# Side-chain recognition between a minibinder and (R)-mandelonitrile lyase

The target was (R)-mandelonitrile lyase from Pseudomonadota, possibly a single domain of it.

Target sequence: MQDKQTLQVRPPEEQESFTGPEDYFTGSVTVKLLHSEQAPSRTSAGSVTFQPGARTAWHQHPLGQLLIVTQGKGWLQQEGGSKKLLLPGDSAWIPPHVKHWHGASEDQSMTHLAIQESQDATSVTWLEKVSDEDYQGQS

Starting binder: NDEEPKLGMFEQIRIGYEREEIVREMRRIHPGPLSDEEQVALLIEVARRRGYSESQVRALAFAFRRSLKRHR

All structures and binding outcomes here were computed, not measured.

## Helix 1 and its surroundings

The first mutant, E25D/L60V, shortened binder residues in helices 1 and 3 that had no steady target contact. Predicted affinity held about steady, and the starting design remained the parent sequence. Neither new side chain engaged the target. Binder G8 lost a backbone hydrogen bond to target A121, and binder R70 a salt bridge to target D23, at little apparent cost.

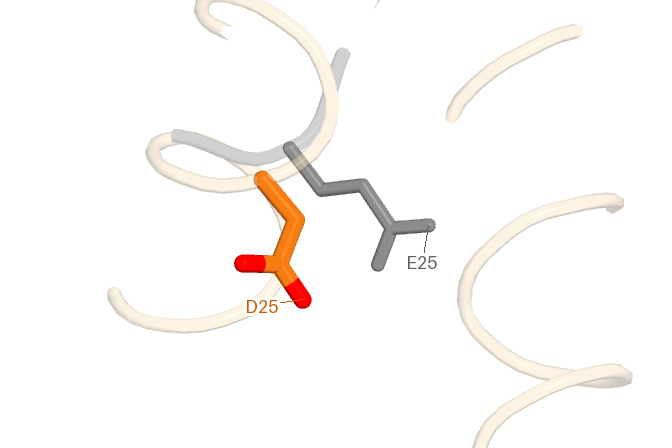
E25D, with the old side chain gray and the new one orange; target residues, blue in close-ups, are too distant to appear. In every panel, a dashed line is a polar contact in that particular model; the text counts only contacts that most of the models share.

R14N/E20H altered helix 1, where R14 formed a salt bridge with target E16 and lay against F18, while E20 rested on target P21 and hydrogen-bonded to the E22 backbone. The prediction was reduced binding. N14 kept only the F18 contact, H20 merely grazed the target loop, and the binder's R70 bridge disappeared. Lost polar contacts were a plausible cause.

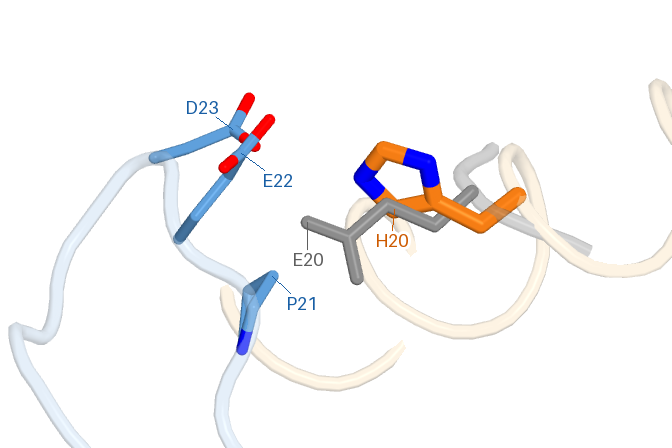
E20H beside target P21, E22 and D23.

F10Y/R14V replaced the arginine together with F10, a helix 1 ring seated on target V31, L33, S44, A45 and G46. The model expected diminished binding. Y10 kept that seat and added hydrogen bonds to target Q116 and the G46 and A114 backbones. V14 could not pair with target E16, and binder I13 shifted from target F18 to V31. The new bonds may not have repaid the cost of burying a hydroxyl or losing the salt bridge.

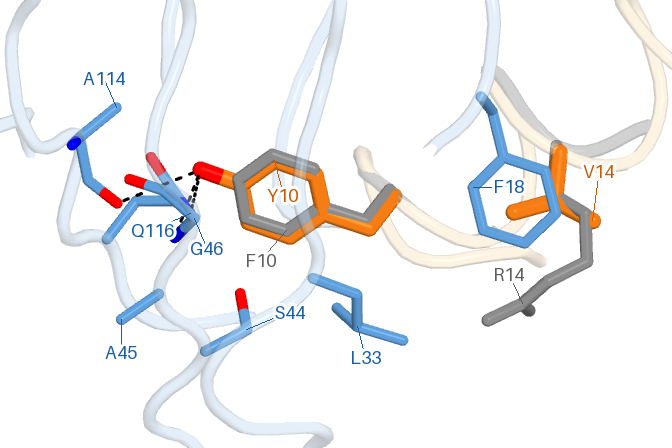
F10Y/R14V with target F18, L33, G46, A114 and Q116.

R14A/Y17F paired another arginine swap with one at Y17, which lay on target F18 and T19 from helix 1. The modeled complex was destabilized. Both new residues preserved the packing, but the bridge to target E16 was gone. Its loss was common to these position 14 mutants and thus a reasonable suspect, although never tested alone.

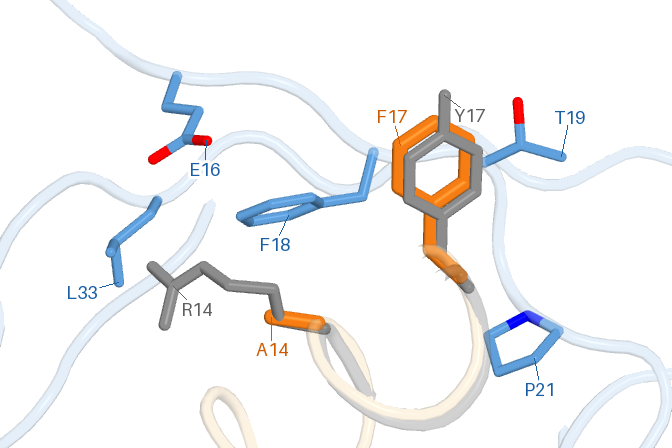
R14A/Y17F near target E16, F18 and T19.

## The D23 loop and the aromatic pocket

S67H enlarged a helix 3 residue that had no steady target contact. Judged against the parent sequence, it conferred improved predicted binding and was carried forward. H67 hydrogen-bonded to target D23, while binder R70 lost its bridge there. Histidine probably offered the carboxylate a donor with more reach than serine.

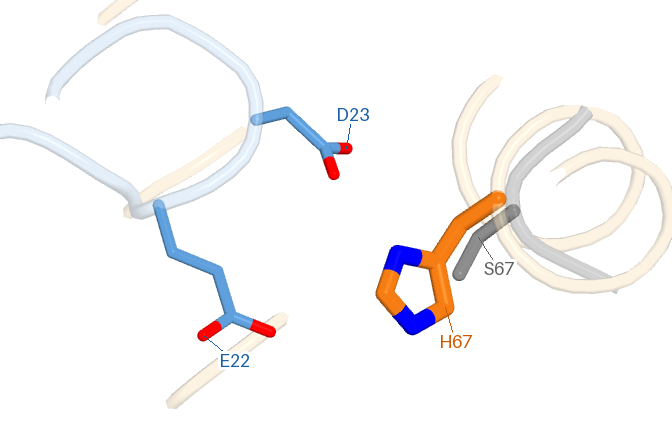
S67H beside target E22 and D23.

I13W changed the helix 1 residue nestled among target F18, P21, F25 and W126. The mutant was likely a poorer binder than its parent. Tryptophan reached target Y24, V31 and V48 but left P21, and binder L7 lost a backbone hydrogen bond to target T122. The indole may have been too bulky to fit without displacing the binder.

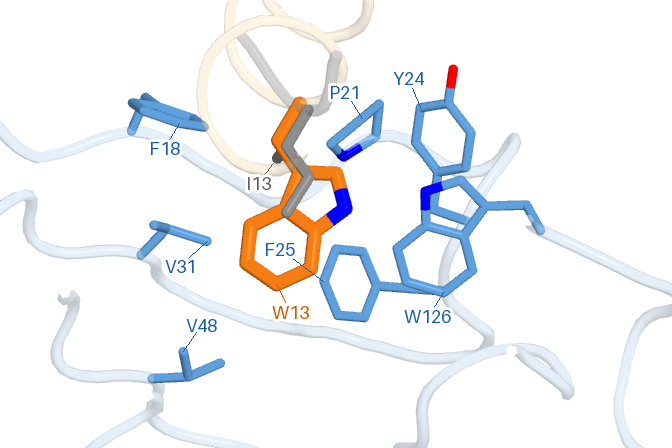
I13W among target F18, Y24, F25, V31 and W126.

L7F/I13P swapped the same isoleucine along with L7, a loop residue whose backbone bonded to target A121 and T122. Predicted affinity fell steeply. The binder could not be placed reliably, so its contacts were unknown. Proline lacks the amide hydrogen that a helix needs and may have distorted helix 1, though L7F could have contributed.

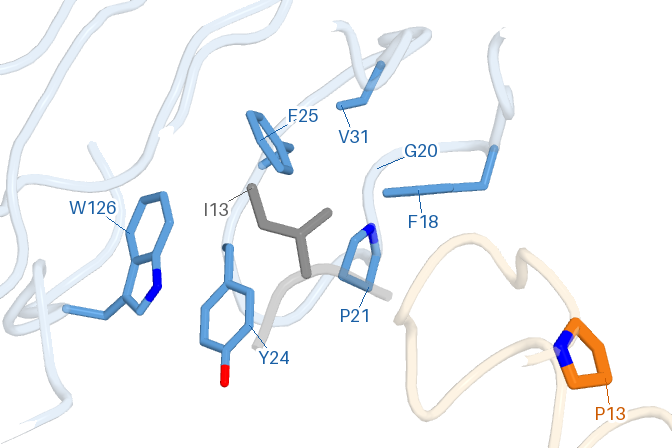
I13P laid onto the parent's pose, near target F18, P21, F25 and W126.

## The rim of the interface

E21Q/Q56E removed a negative charge from helix 1 and added one to helix 3, at positions with no lasting target contact. The prediction was enhanced binding, and this mutant became the parent sequence. Neither new residue engaged the target, so contacts did not explain the gain.

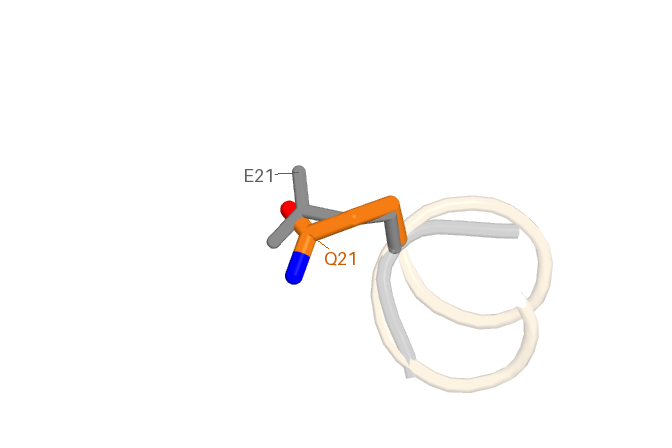
E21Q, with no target residue close enough to draw.

E18I removed a helix 1 carboxylate lying near the like charge of target E16. The model expected essentially unaltered binding, and the parent was kept. Isoleucine found no steady partner, and any repulsion it relieved was probably minor.

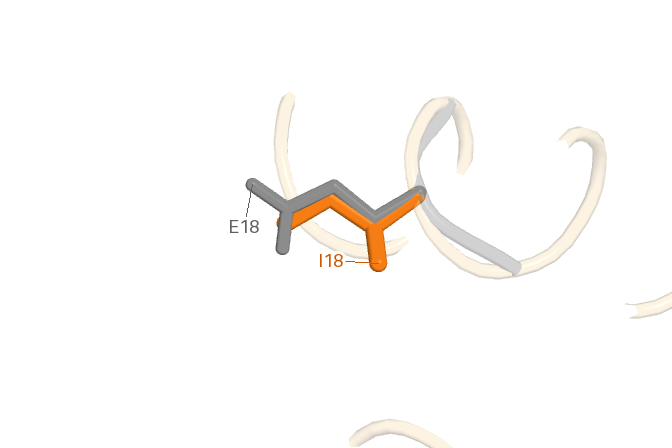
E18I, with no target residue in range.

L7R/E20W/H67R changed the binder residues that hydrogen-bonded to target A121 and T122, the E22 backbone, and D23, respectively. The modeled complex was greatly destabilized. R7 retained the backbone bonds, but W20 lost steady contact, and R67 formed a salt bridge with target E22 in place of the D23 bond. Weaker engagement of this acidic loop was a likely cause, though no swap was isolated.

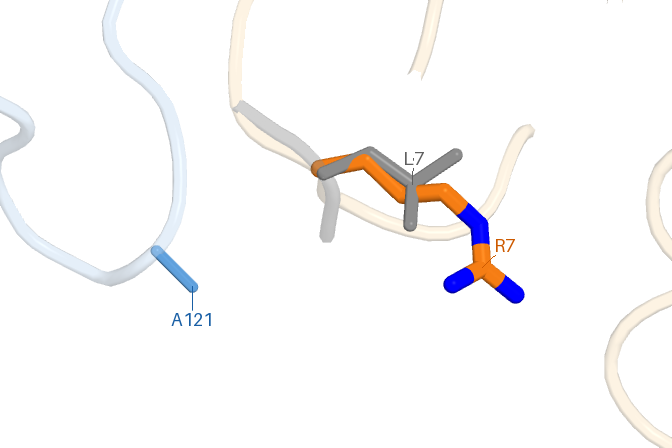
L7R beside target A121.

F10Y/G16K combined the tyrosine swap on the target's strands with one at G16, a helix 1 residue that just brushed target P21. Against the parent sequence, predicted binding was severely diminished. No dependable pose emerged. Since Y10 had docked in an earlier mutant, crowding by lysine in glycine's narrow space was a plausible, unproven explanation.

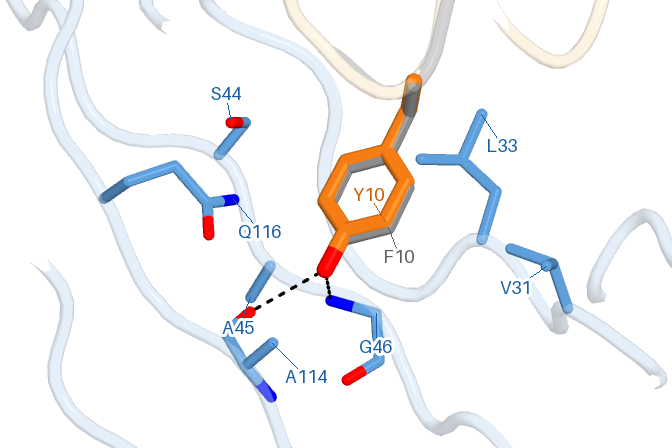
F10Y near target V31, L33, G46, A114 and Q116.

E54R reversed a helix 3 charge that had no steady target partner. The mutant was likely on par with its parent and was not adopted. Arginine also stayed clear of the target, which probably made the charge unimportant.

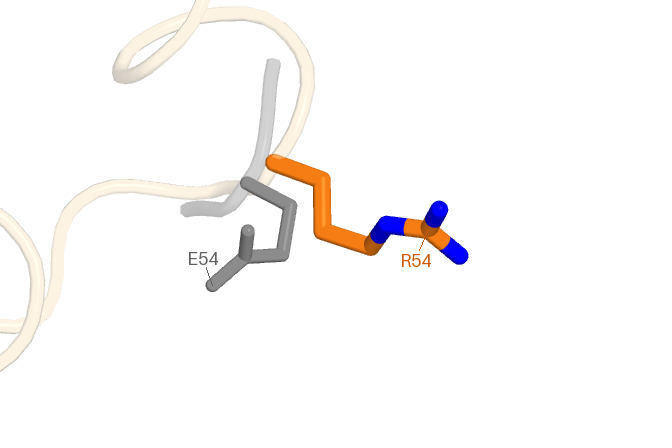
E54R, with no target residue near enough to show.

## The N-terminal loop and helix 1

D2E lengthened a loop residue without regular target contact. Predicted affinity stayed about level, leaving the parent in place. E2 kept the same charge and likewise found no partner.

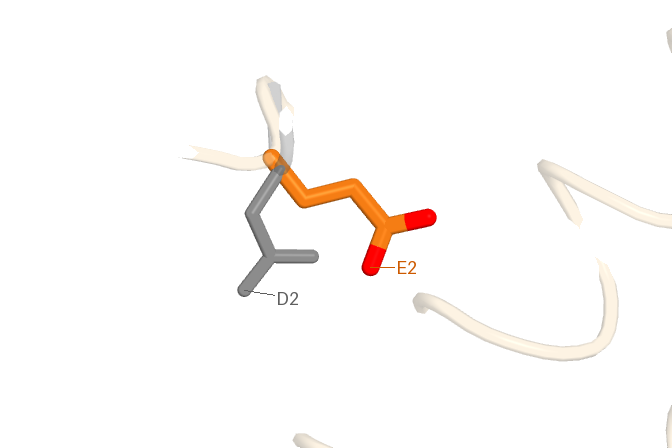
D2E, with no target residue within drawing distance.

L7E/R14E put acids at the loop residue bonded to target A121 and T122 and at R14, which in this parent lay on target F18 without its earlier salt bridge. The prediction was sharply reduced binding. The pose was too uncertain to assign contacts. Repulsion between binder E14 and target E16 was possible, but could not be separated from the effect of L7E.

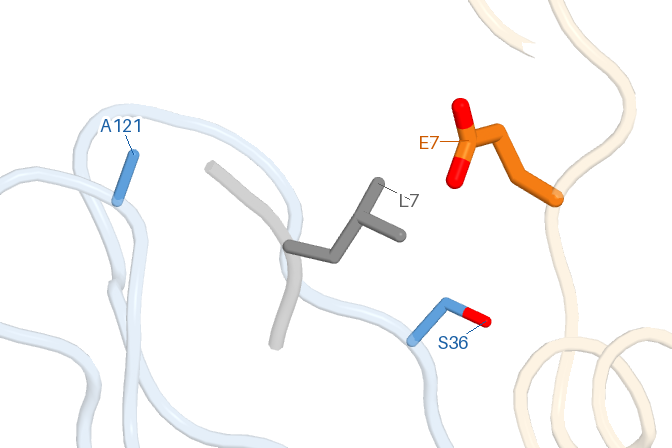
L7E laid onto the parent's pose, near target S36 and A121.

G8S/F10T/R14F changed G8, which skimmed target A121 to S123, along with the ring on the target's strands and the arginine on target F18. The model expected greatly diminished binding and gave no trustworthy placement. Small, polar threonine probably could not cover the surface that phenylalanine had, although the other swaps may have shared the blame.

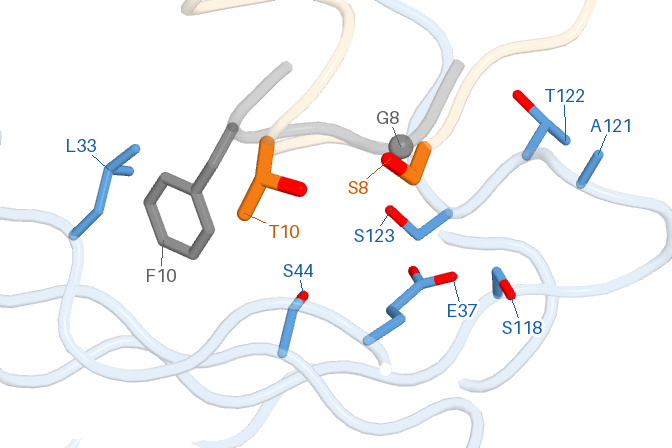
G8S/F10T near target L33, S44 and A121 to S123.

Y17V removed the helix 1 ring lying on target F18 and T19. The modeled complex was destabilized. Valine touched target P21 instead. Binder G8 and Q12 gained contacts, but K6 left target A121 and H67 lost its bond to target D23. A short, branched side chain apparently could not replace the broad aromatic face.

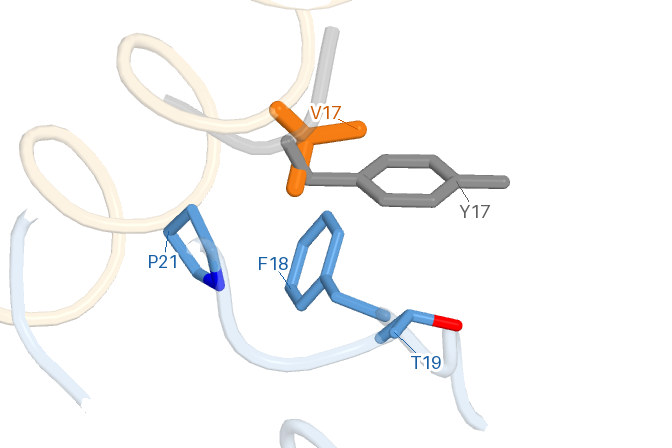
Y17V near target F18, T19 and P21.

## The helical scaffold and the loop backbone

I22V/L42K/F64Q changed a hydrophobic residue in each helix, none in steady contact with the target. Relative to the parent sequence, it conferred improved predicted binding and was carried forward. The new residues also stayed off the target, but binder R66 gained a hydrogen bond to the target W126 backbone. Helix 3 may have settled differently, though no single swap could be credited.

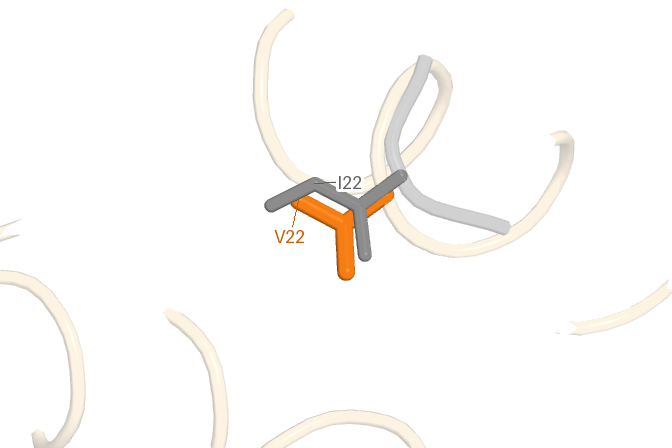
I22V, with no target residue close enough to appear.

G8S/A61L/F62H altered G8, now backbone-bonded to target A121, and helix 3 residues with no steady target contact. The mutant was likely on par with its parent, which was retained. S8 kept the bond, suggesting room for a small side chain, while L61 and H62 found no partners. Binder L7 and R66 lost their bonds to target A121 and W126, respectively, with little apparent effect.

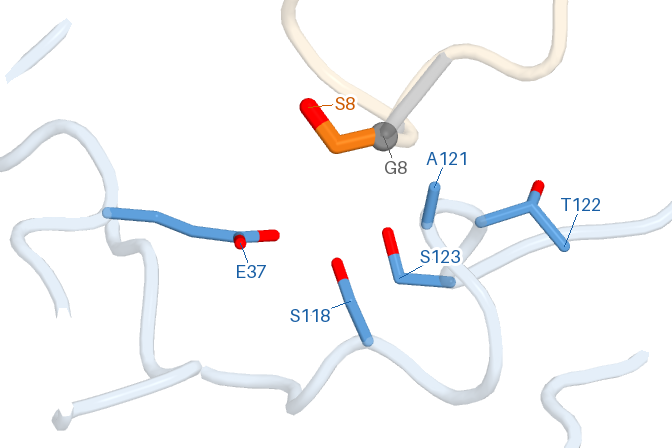
G8S beside target E37, S118 and A121 to S123.

## The interface as a whole

The best design carried E21Q/I22V/L42K/Q56E/F64Q/S67H. It was predicted to bind far better than the start, with a confidently modeled interface.

Final binder: NDEEPKLGMFEQIRIGYEREQVVREMRRIHPGPLSDEEQVAKLIEVARRRGYSESEVRALAFAQRRHLKRHR

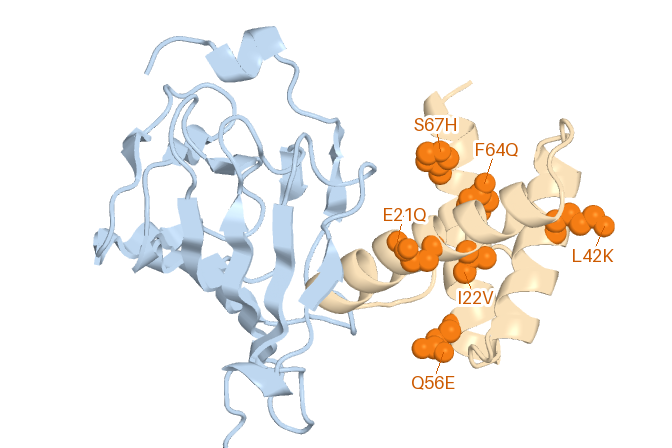
The final complex, with the target pale blue, the binder pale orange and the changed side chains as orange spheres.

The predictions favored a hydrophobic face on helix 1: binder F10 on the target's strands, a medium-sized aliphatic I13 in the aromatic pocket, and the Y17 ring over target F18 and T19. Binder M9, never varied, packed against target Q116, V124 and W126, where binder Q12 added a hydrogen bond.

Around this core, the models favored backbone pairing of binder L7 and G8 with target A121, binder E20 against target P21 and E22, and histidine at binder position 67 bonding to target D23. Arginine remained the safest choice at binder position 14, although its replacements always came with other swaps and its salt bridge was absent from the final model.

The predictions argued against tryptophan at binder position 13 and valine at 17. Less certainly, because they came in combinations, they disfavored proline at 13, tyrosine or threonine at 10, lysine at 16, and tryptophan at 20 with arginine at 67. Swaps away from the interface were generally tolerated and sometimes improved predicted binding.